# Changes to a nanobody against a Lamiales DNA helicase

The target was a DNA helicase from Lamiales, possibly a single domain of it: MKTKIRKYEVAVNSHELYGVFVDDEEIETLVTCYPTSVNDWINNTEALNECRLHRLIVGLDVEWRPTFKANSIQPLATLQLCVGKSCLIFQIIHAKRIPSQLKKFLGDPDYTFVGVGIENDVRKLRNDYGLKVADTRDLRSWAAKELDRKELGRSSLKVLAGEVLGEDLAKPTNITLSSWDNRSLTKAQVSYACLDAYFSFEIGRQLSAWY

The starting nanobody, numbered sequentially along its chain, was: EVQLVESGGGLVQAGGSLRLFCAASGFTFSSSTRAWLRQAPGKRREWVADIDSDGDTFYADSVKDRFTISRDNAKNTVSLQMNSLKPEDTAIYFCARQFPLLFFTPLGDESLFAYWGQGTQVTVSS

The predicted pose of the binder on its target:
């Protein structure tokens, strides 16, 4: 799997636009801490997927600043949402308010949010920001059931990407353990966060017979 | 007012080298994405290379490992070093600036790069 990231020139200061490439396929990635940019991403995503909103699959991932001290709790720094080849990286820790359309989007029972260990992420979203996610599905248990392979129930996103998609997802420790609460994300952080949400989406789509 | 002026073109034998320059004004150079496009006789304009605001570079497969794009933000210039030139590299070369986006749009050919100069001719003889 070959990856690269391109940064686009943007006429506004409310967000950044990147192209994250996987084997020459572009994932259009929006990075923002501004509620209006989050709402715009959601509105555009729902418009582009109008015919599938009754069964929408959404890749969901989160990041936060790691700590190695006992009882040190760090709030979620970023929330990633991916539908198709469109990814949002919301720097929620720096947002002045929670976007109203984000609450509606996460709370829509017609949408299925997918990820590895997603229950823990959803619990943290609720605890840190009061956000509810109405319907979730853990990719590990889903893949284990659909492929009749019980060992996948404890697998990593990297393993599932290999088994379901035939892709070798890199998980570099220096990025995983990086400072996700910085006001500016590096290209390496943007690429990492986007790819995790995208592979969560794509694995979920492949497991769904009716997406 | 955006102004882009290309220079450095000329006639060169196959296997030779040229360096193109682009002087720019009328926009914030350090935040812009800059590109080189080319147009061969009777053909559509094609993307050659670009360099983003962080200095990361991207190349068309046909020129990869032979061409190098670079920028000098202090002088508001971008350049294209062209090595191991081939007759098929013969074209008018245009310096371009990415059209600043508000949101993602469907990517067209050269529509992403809306501003370009008059171009500079590069001719590679066999």
């Amino acid at each position: 799997m070959k990856t690269k990231i391109r940064k686009y020139e943007v006429a506004v200061n409310s967000h950044e636009l990147y192209g994250v490439f996987v084997d020459d396929e572009e994932i259009e990635t929006l990075v923002t801490c501004y509620p209006t940019s989050v709402n715009d991403w959601i509105n555009n995503t729902e418009a582009l997927n109008e015919c599938r909103l009754h069964r929408l699959i959404v890749g969901l991932d989160v990041e936060w600043r790691p700590t190695f001290k006992a009882n040190s709790i760090q709030p979620l720094a970023t929330l990633q949402l991916c539908v198709g080849k469109s990814c949002l990286i919301f720097q929620i820790i720096h947002a002045k308010r929670i976007p109203s359309q984000l609450k509606k989007f996460l709370g829509d029972p017609d949408y299925t949010f997918v990820g590895v260990g997603i229950e823990n992420d959803v619990r943290k979203l609720r605890n840190d920001y009061g956000l509810k996610v109405a319907d979730t599905r853990d990719l590990r248990s889903w893949a284990a059931k659909e492929l009749d392979r019980k060992e996948l129930g404890r697998s990593s996103l990297k393993v599932l990407a290999g088994e379901v998609l035939g892709e070798d997802l890199a998980k570099p420790t220096n990025i995983t353990l990086s400072s996700w609460d910085n006001r500016s994300l590096t290209k390496a952080q943007v690429s990492y966060a986007c790819l995790d949400a995208y592979f969560s989406f794509e694995i979920g789509r492949q497991l769904s017979a009716w997406y | 007012e955006v102004q882009l002026v290309e220079s450095g073109g000329g006639l060169v034998q196959a296997g030779g080298s040229l360096r193109l320059f682009c002087a720019a004004s009328g926009f914030t150079f350090s935040s812009s994405t800059r590109a080189w496009l080319r147009q061969a006789p009777g053909k559509r304009r094609e993307w050659v290379a670009d360099i983003d605001s962080d200095g990361d570079t991207f190349y068309a497969d046909s020129v990869k490992d032979r061409f190098t794009i670079s920028r000098d933000n202090a002088k508001n210039t971008v350049s294209l070093q062209m090595n191991s030139l081939k007759p098929e590299d013969t074209a008018i070369y245009f310096c371009a600036r990415q059209f600043p986006l508000l949101f993602f749009t469907p990517l067209g050919d050269e529509s992403l790069f809306a501003y370009w100069g008059q171009g500079t001719q590069v001719t590679v003889s066999s």

All structures and binding outcomes described here were computed by a model, and none was measured.

1. The first candidate carried L102I in CDR3, and predicted affinity rose. The binder's L102 had made a backbone hydrogen bond to target H15. Isoleucine kept that bond and also rested against V12, in a target loop. Its side chain branches closer to the backbone than leucine's, which may have brought nonpolar surface within reach of the valine. This candidate became the running best.

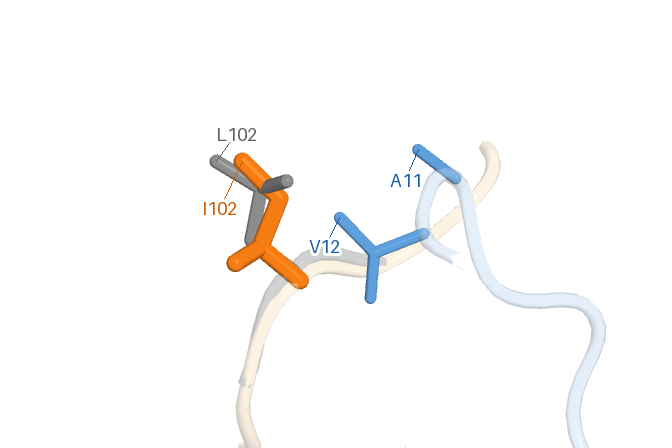
L102I beside target A11 and V12, with the old side chain in gray, the new one in orange and target residues in blue. These views use one predicted model apiece and draw its polar contacts as dashes; only those that persist from model to model count as bonds in the text.

2. With P100S, also in CDR3, predicted affinity fell sharply. The proline had sat against target E9 and A11, whereas the serine candidate could not be placed reliably on the target. Serine is more polar and leaves the backbone freer, so the change may have cost both packing and loop shape. P100 stayed.

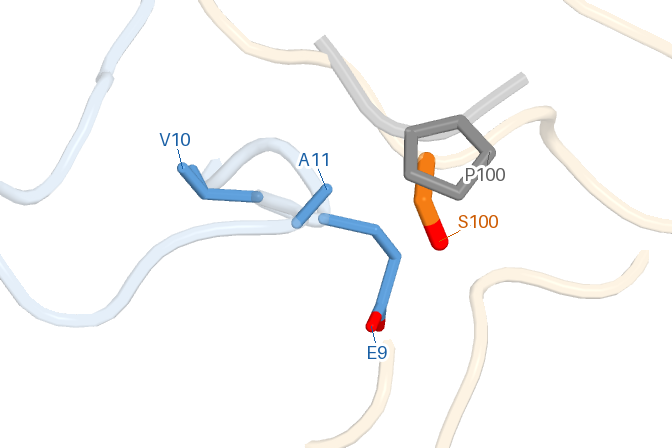
P100S with target E9, V10 and A11.

3. The CDR3 change F104L brought a steep fall in predicted affinity. In the running best, the phenylalanine lay against target Y8, L17, E28 and T29. No dependable complex emerged with leucine, so its contacts are unknown, but a smaller, branched side chain probably could not cover the same surface as a flat ring. The change was dropped.

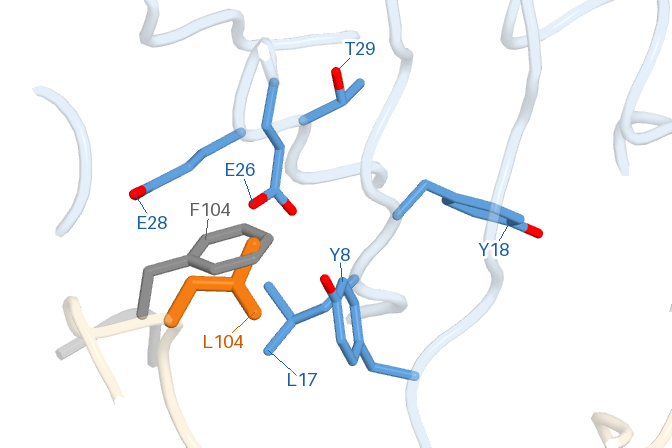
F104L among target Y8, L17, Y18, E26, E28 and T29.

4. F104M was tried at the same position, and predicted affinity fell. Methionine still reached target Y8, L17 and E28 but lost T29. Its long, flexible chain may explain why it cost less than leucine, yet neither matched phenylalanine. Together the two results suggested that ring size and shape mattered beyond simple hydrophobicity. The running best kept F104.

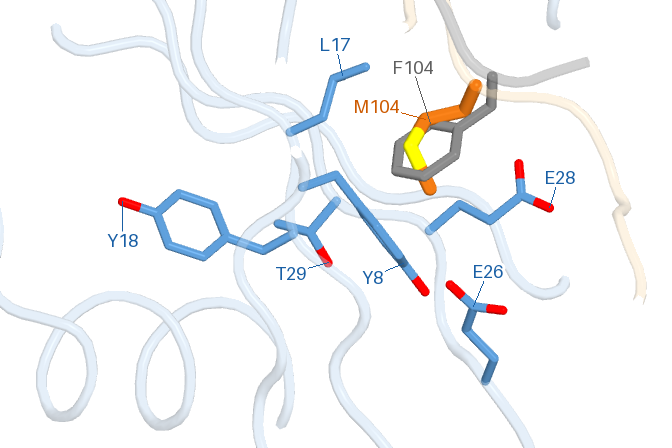
F104M among target Y8, L17, Y18, E26, E28 and T29.

5. Predicted affinity fell far below that of the running best with R97Y, at the start of CDR3. The arginine had formed a salt bridge with target E9, and with tyrosine the binding arrangement was uncertain. Tyrosine can donate a hydrogen bond but offers a glutamate no positive charge, a likely reason for the loss. R97 was retained.

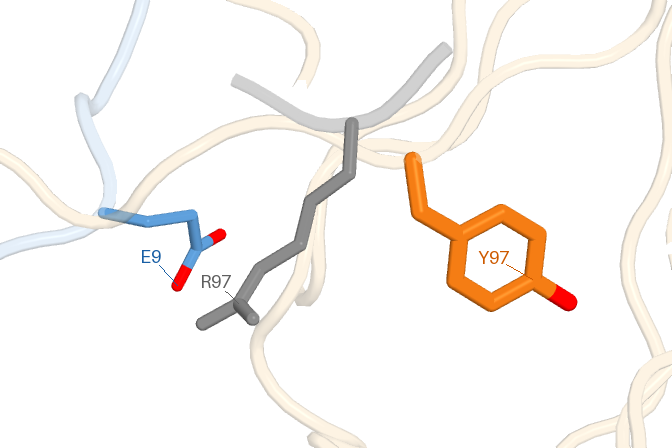
R97Y and target E9.

6. The next candidate put F58D into CDR2, and predicted affinity fell heavily. The ring had been nestled against K4, R6 and F21 on the target's strands, while the aspartate candidate gave no trustworthy complex. An acid might seem a natural partner for lysine and arginine, but their long side chains also provide surface for packing, which was probably what counted here. F58 remained.

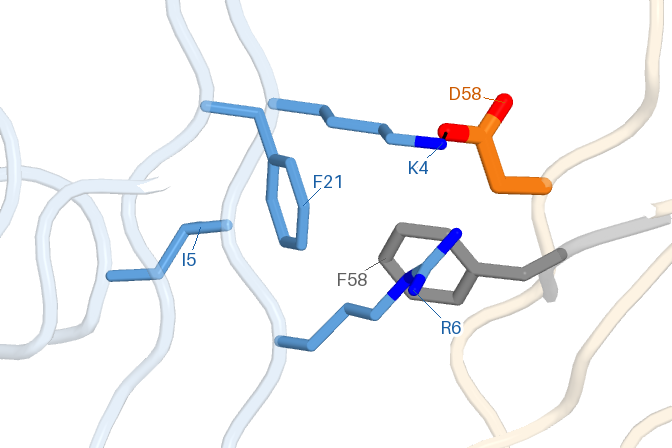
F58D alongside target K4, I5, R6 and F21.

7. F103L in CDR3 left predicted affinity essentially unchanged. Phenylalanine had touched target L30 and D40, and leucine kept only D40. The contact with L30 therefore seemed to contribute little, and this ring appeared much easier to replace than its neighbour at binder position 104. With nothing gained, the running best kept F103.

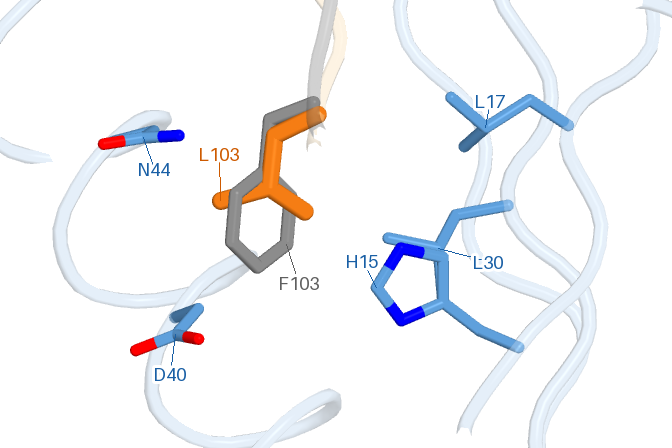
F103L with target H15, L17, L30, D40 and N44.

8. A large fall in predicted affinity followed D50G in CDR2. The aspartate had made a salt bridge with R6 on a target strand, and the glycine candidate had no well-defined position on the target. Glycine removes the charge and loosens the backbone, and either effect could have contributed. The change was not carried forward.

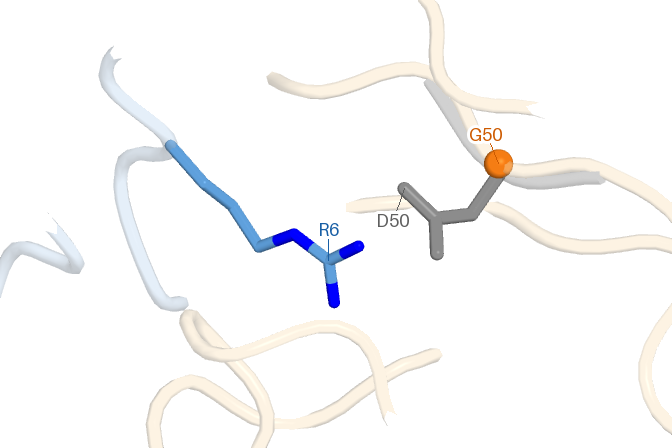
D50G near target R6, with the candidate overlaid on the earlier design's pose.

9. When Q98H was made in CDR3, predicted affinity fell steeply. Glutamine had lain against target Y8 and E9 and formed a hydrogen bond to the E9 backbone. The histidine complex was too uncertain to interpret, though a rigid ring may have been unable to put a hydrogen-bonding group where the flexible amide had been. Q98 stayed.

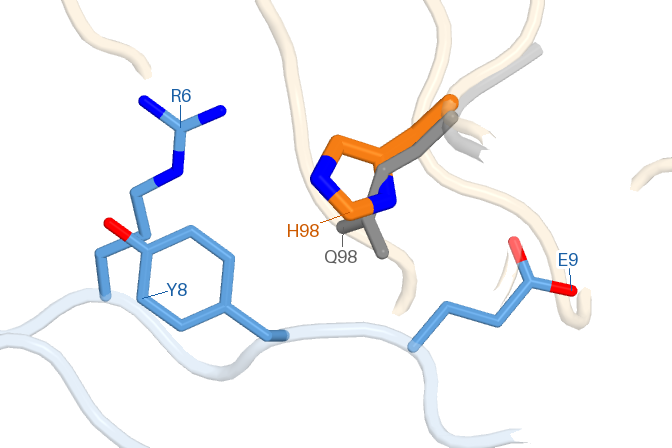
Q98H beside target R6, Y8 and E9.

10. R97E reversed a charge in CDR3, and predicted affinity fell sharply. An acid now replaced the arginine that had paired with target E9, and no reliable complex was obtained. Repulsion between the glutamates was plausible, but neutral tyrosine had also been very costly, so the lost salt bridge was the simplest shared explanation. The running best kept its arginine.

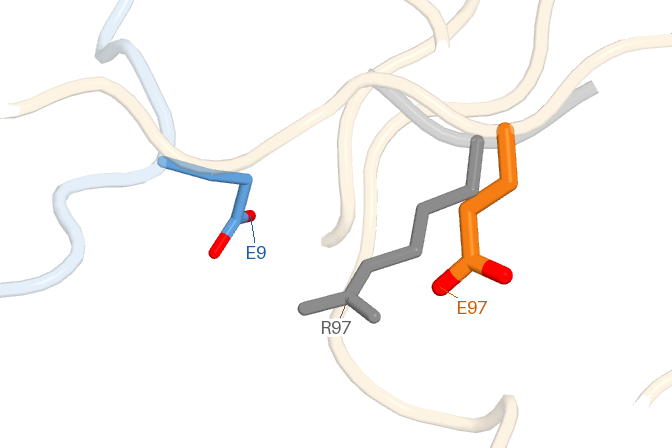
R97E and target E9.

11. For P100L in CDR3, the fall in predicted affinity was large. Proline's contacts with target E9 and A11 had no counterpart to inspect, because this candidate's placement was doubtful. Since both small, polar serine and larger, nonpolar leucine fared poorly, proline's compact shape or its restraint on the backbone was probably what mattered. P100 was kept.

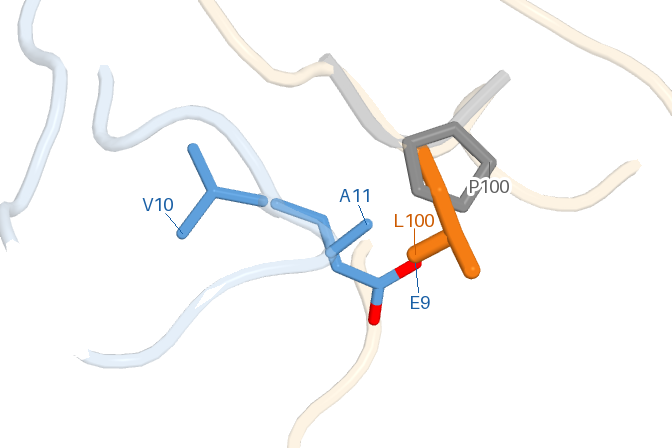
P100L with target E9, V10 and A11.

12. The candidate bearing D54F in CDR2 saw predicted affinity fall a long way. The aspartate had both leaned on K187, in a target helix, and formed a salt bridge with it. Phenylalanine yielded no convincing bound arrangement. Binder D52 and D56 had also paired with that lysine in the starting design, so a bulky, uncharged ring probably disrupted an acidic cluster around it. The change was discarded.

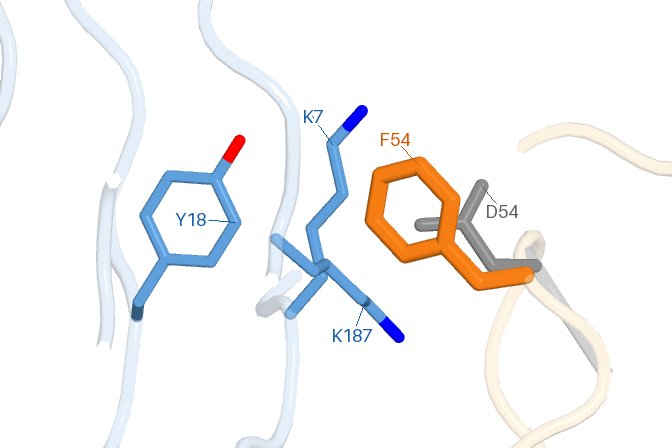
D54F near target K7, Y18 and K187, with the candidate overlaid on the earlier design's pose.

13. With T33N in CDR1, predicted affinity rose. Threonine had made a hydrogen bond to target E9 through its own backbone, while asparagine used its side chain to bond to the backbone of target K7. The amide extends farther than threonine's hydroxyl, which may have let it reach that strand. This candidate, carrying L102I and T33N, became the running best.

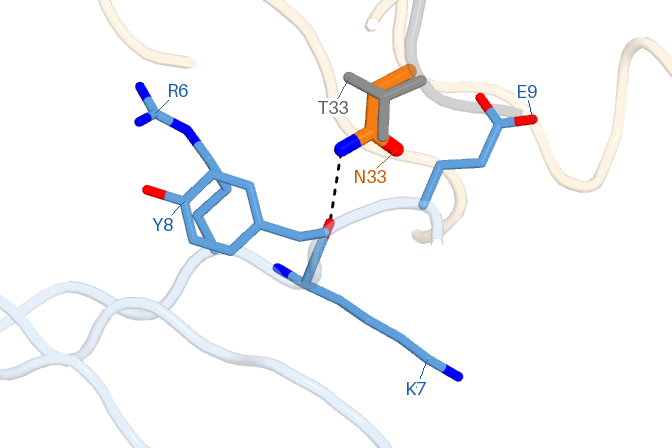
T33N alongside target R6, K7, Y8 and E9.

14. F99R in CDR3 produced a rise in predicted affinity. The phenylalanine had only grazed target E9, and the arginine did no more, so the contacts did not explain the result. The change joined L102I and T33N in the running best.

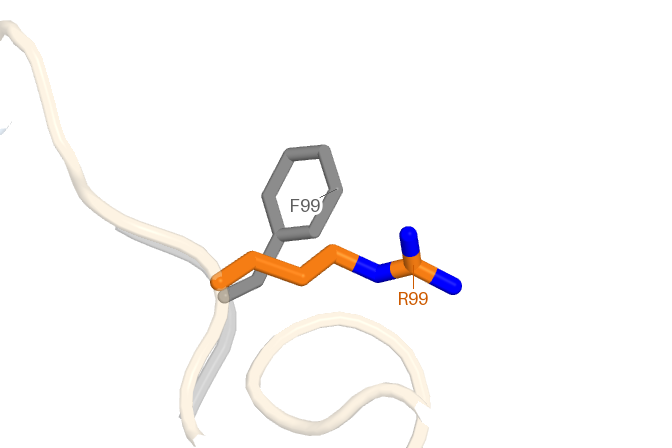
F99R, with no target residue near enough to be drawn.

15. L101V shortened a CDR3 side chain, and predicted affinity rose. Valine preserved the backbone-to-backbone hydrogen bonds with target E9 and A11 but gave up leucine's packing against target Y8 and L17. Elsewhere, binder N33 and D50 settled against target R6, binder F103 lost contact with target L30, D40 and W41, and the binder's framework residue D61 came close to the like-charged target D24. The smaller side chain may have allowed a closer fit around R6, although these mixed shifts did not establish a cause. The change was kept.

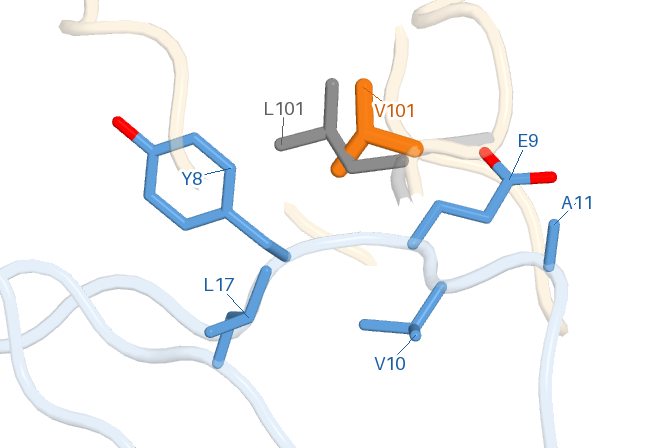
L101V among target Y8, E9, V10, A11 and L17.

The overall best design combined T33N, F99R, L101V and L102I. Its interface was modelled with confidence, and its predicted affinity was far above that of the start. Its sequence was: EVQLVESGGGLVQAGGSLRLFCAASGFTFSSSNRAWLRQAPGKRREWVADIDSDGDTFYADSVKDRFTISRDNAKNTVSLQMNSLKPEDTAIYFCARQRPVIFFTPLGDESLFAYWGQGTQVTVSS

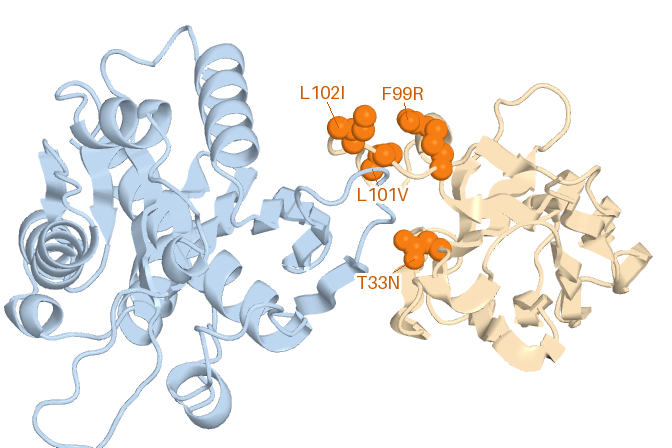
The whole final complex, with the target in pale blue, the binder in pale orange and side chains that differ from the start as orange spheres.

The predictions favored a binder that followed the target from K4 to H15, with CDR3 holding the loop around target E9. There, they preferred a positive arginine at binder position 97, a hydrogen-bonding glutamine at 98, proline at 100 and an aromatic ring at 104 against target Y8 and E28. Beta-branched valine and isoleucine suited binder positions 101 and 102, whose backbones bonded to the target. Arginine was preferred at 99 for no evident reason, and 103 tolerated leucine.

Outside CDR3, the predictions favored asparagine at binder position 33 for the backbone of target K7, acids at 50 and 54 for target R6 and K187, and phenylalanine at 58 across the target's strands. They weighed against removing or reversing the paired charges, replacing P100 or Q98, putting an acid at 58, and exchanging the ring at 104 for an aliphatic side chain.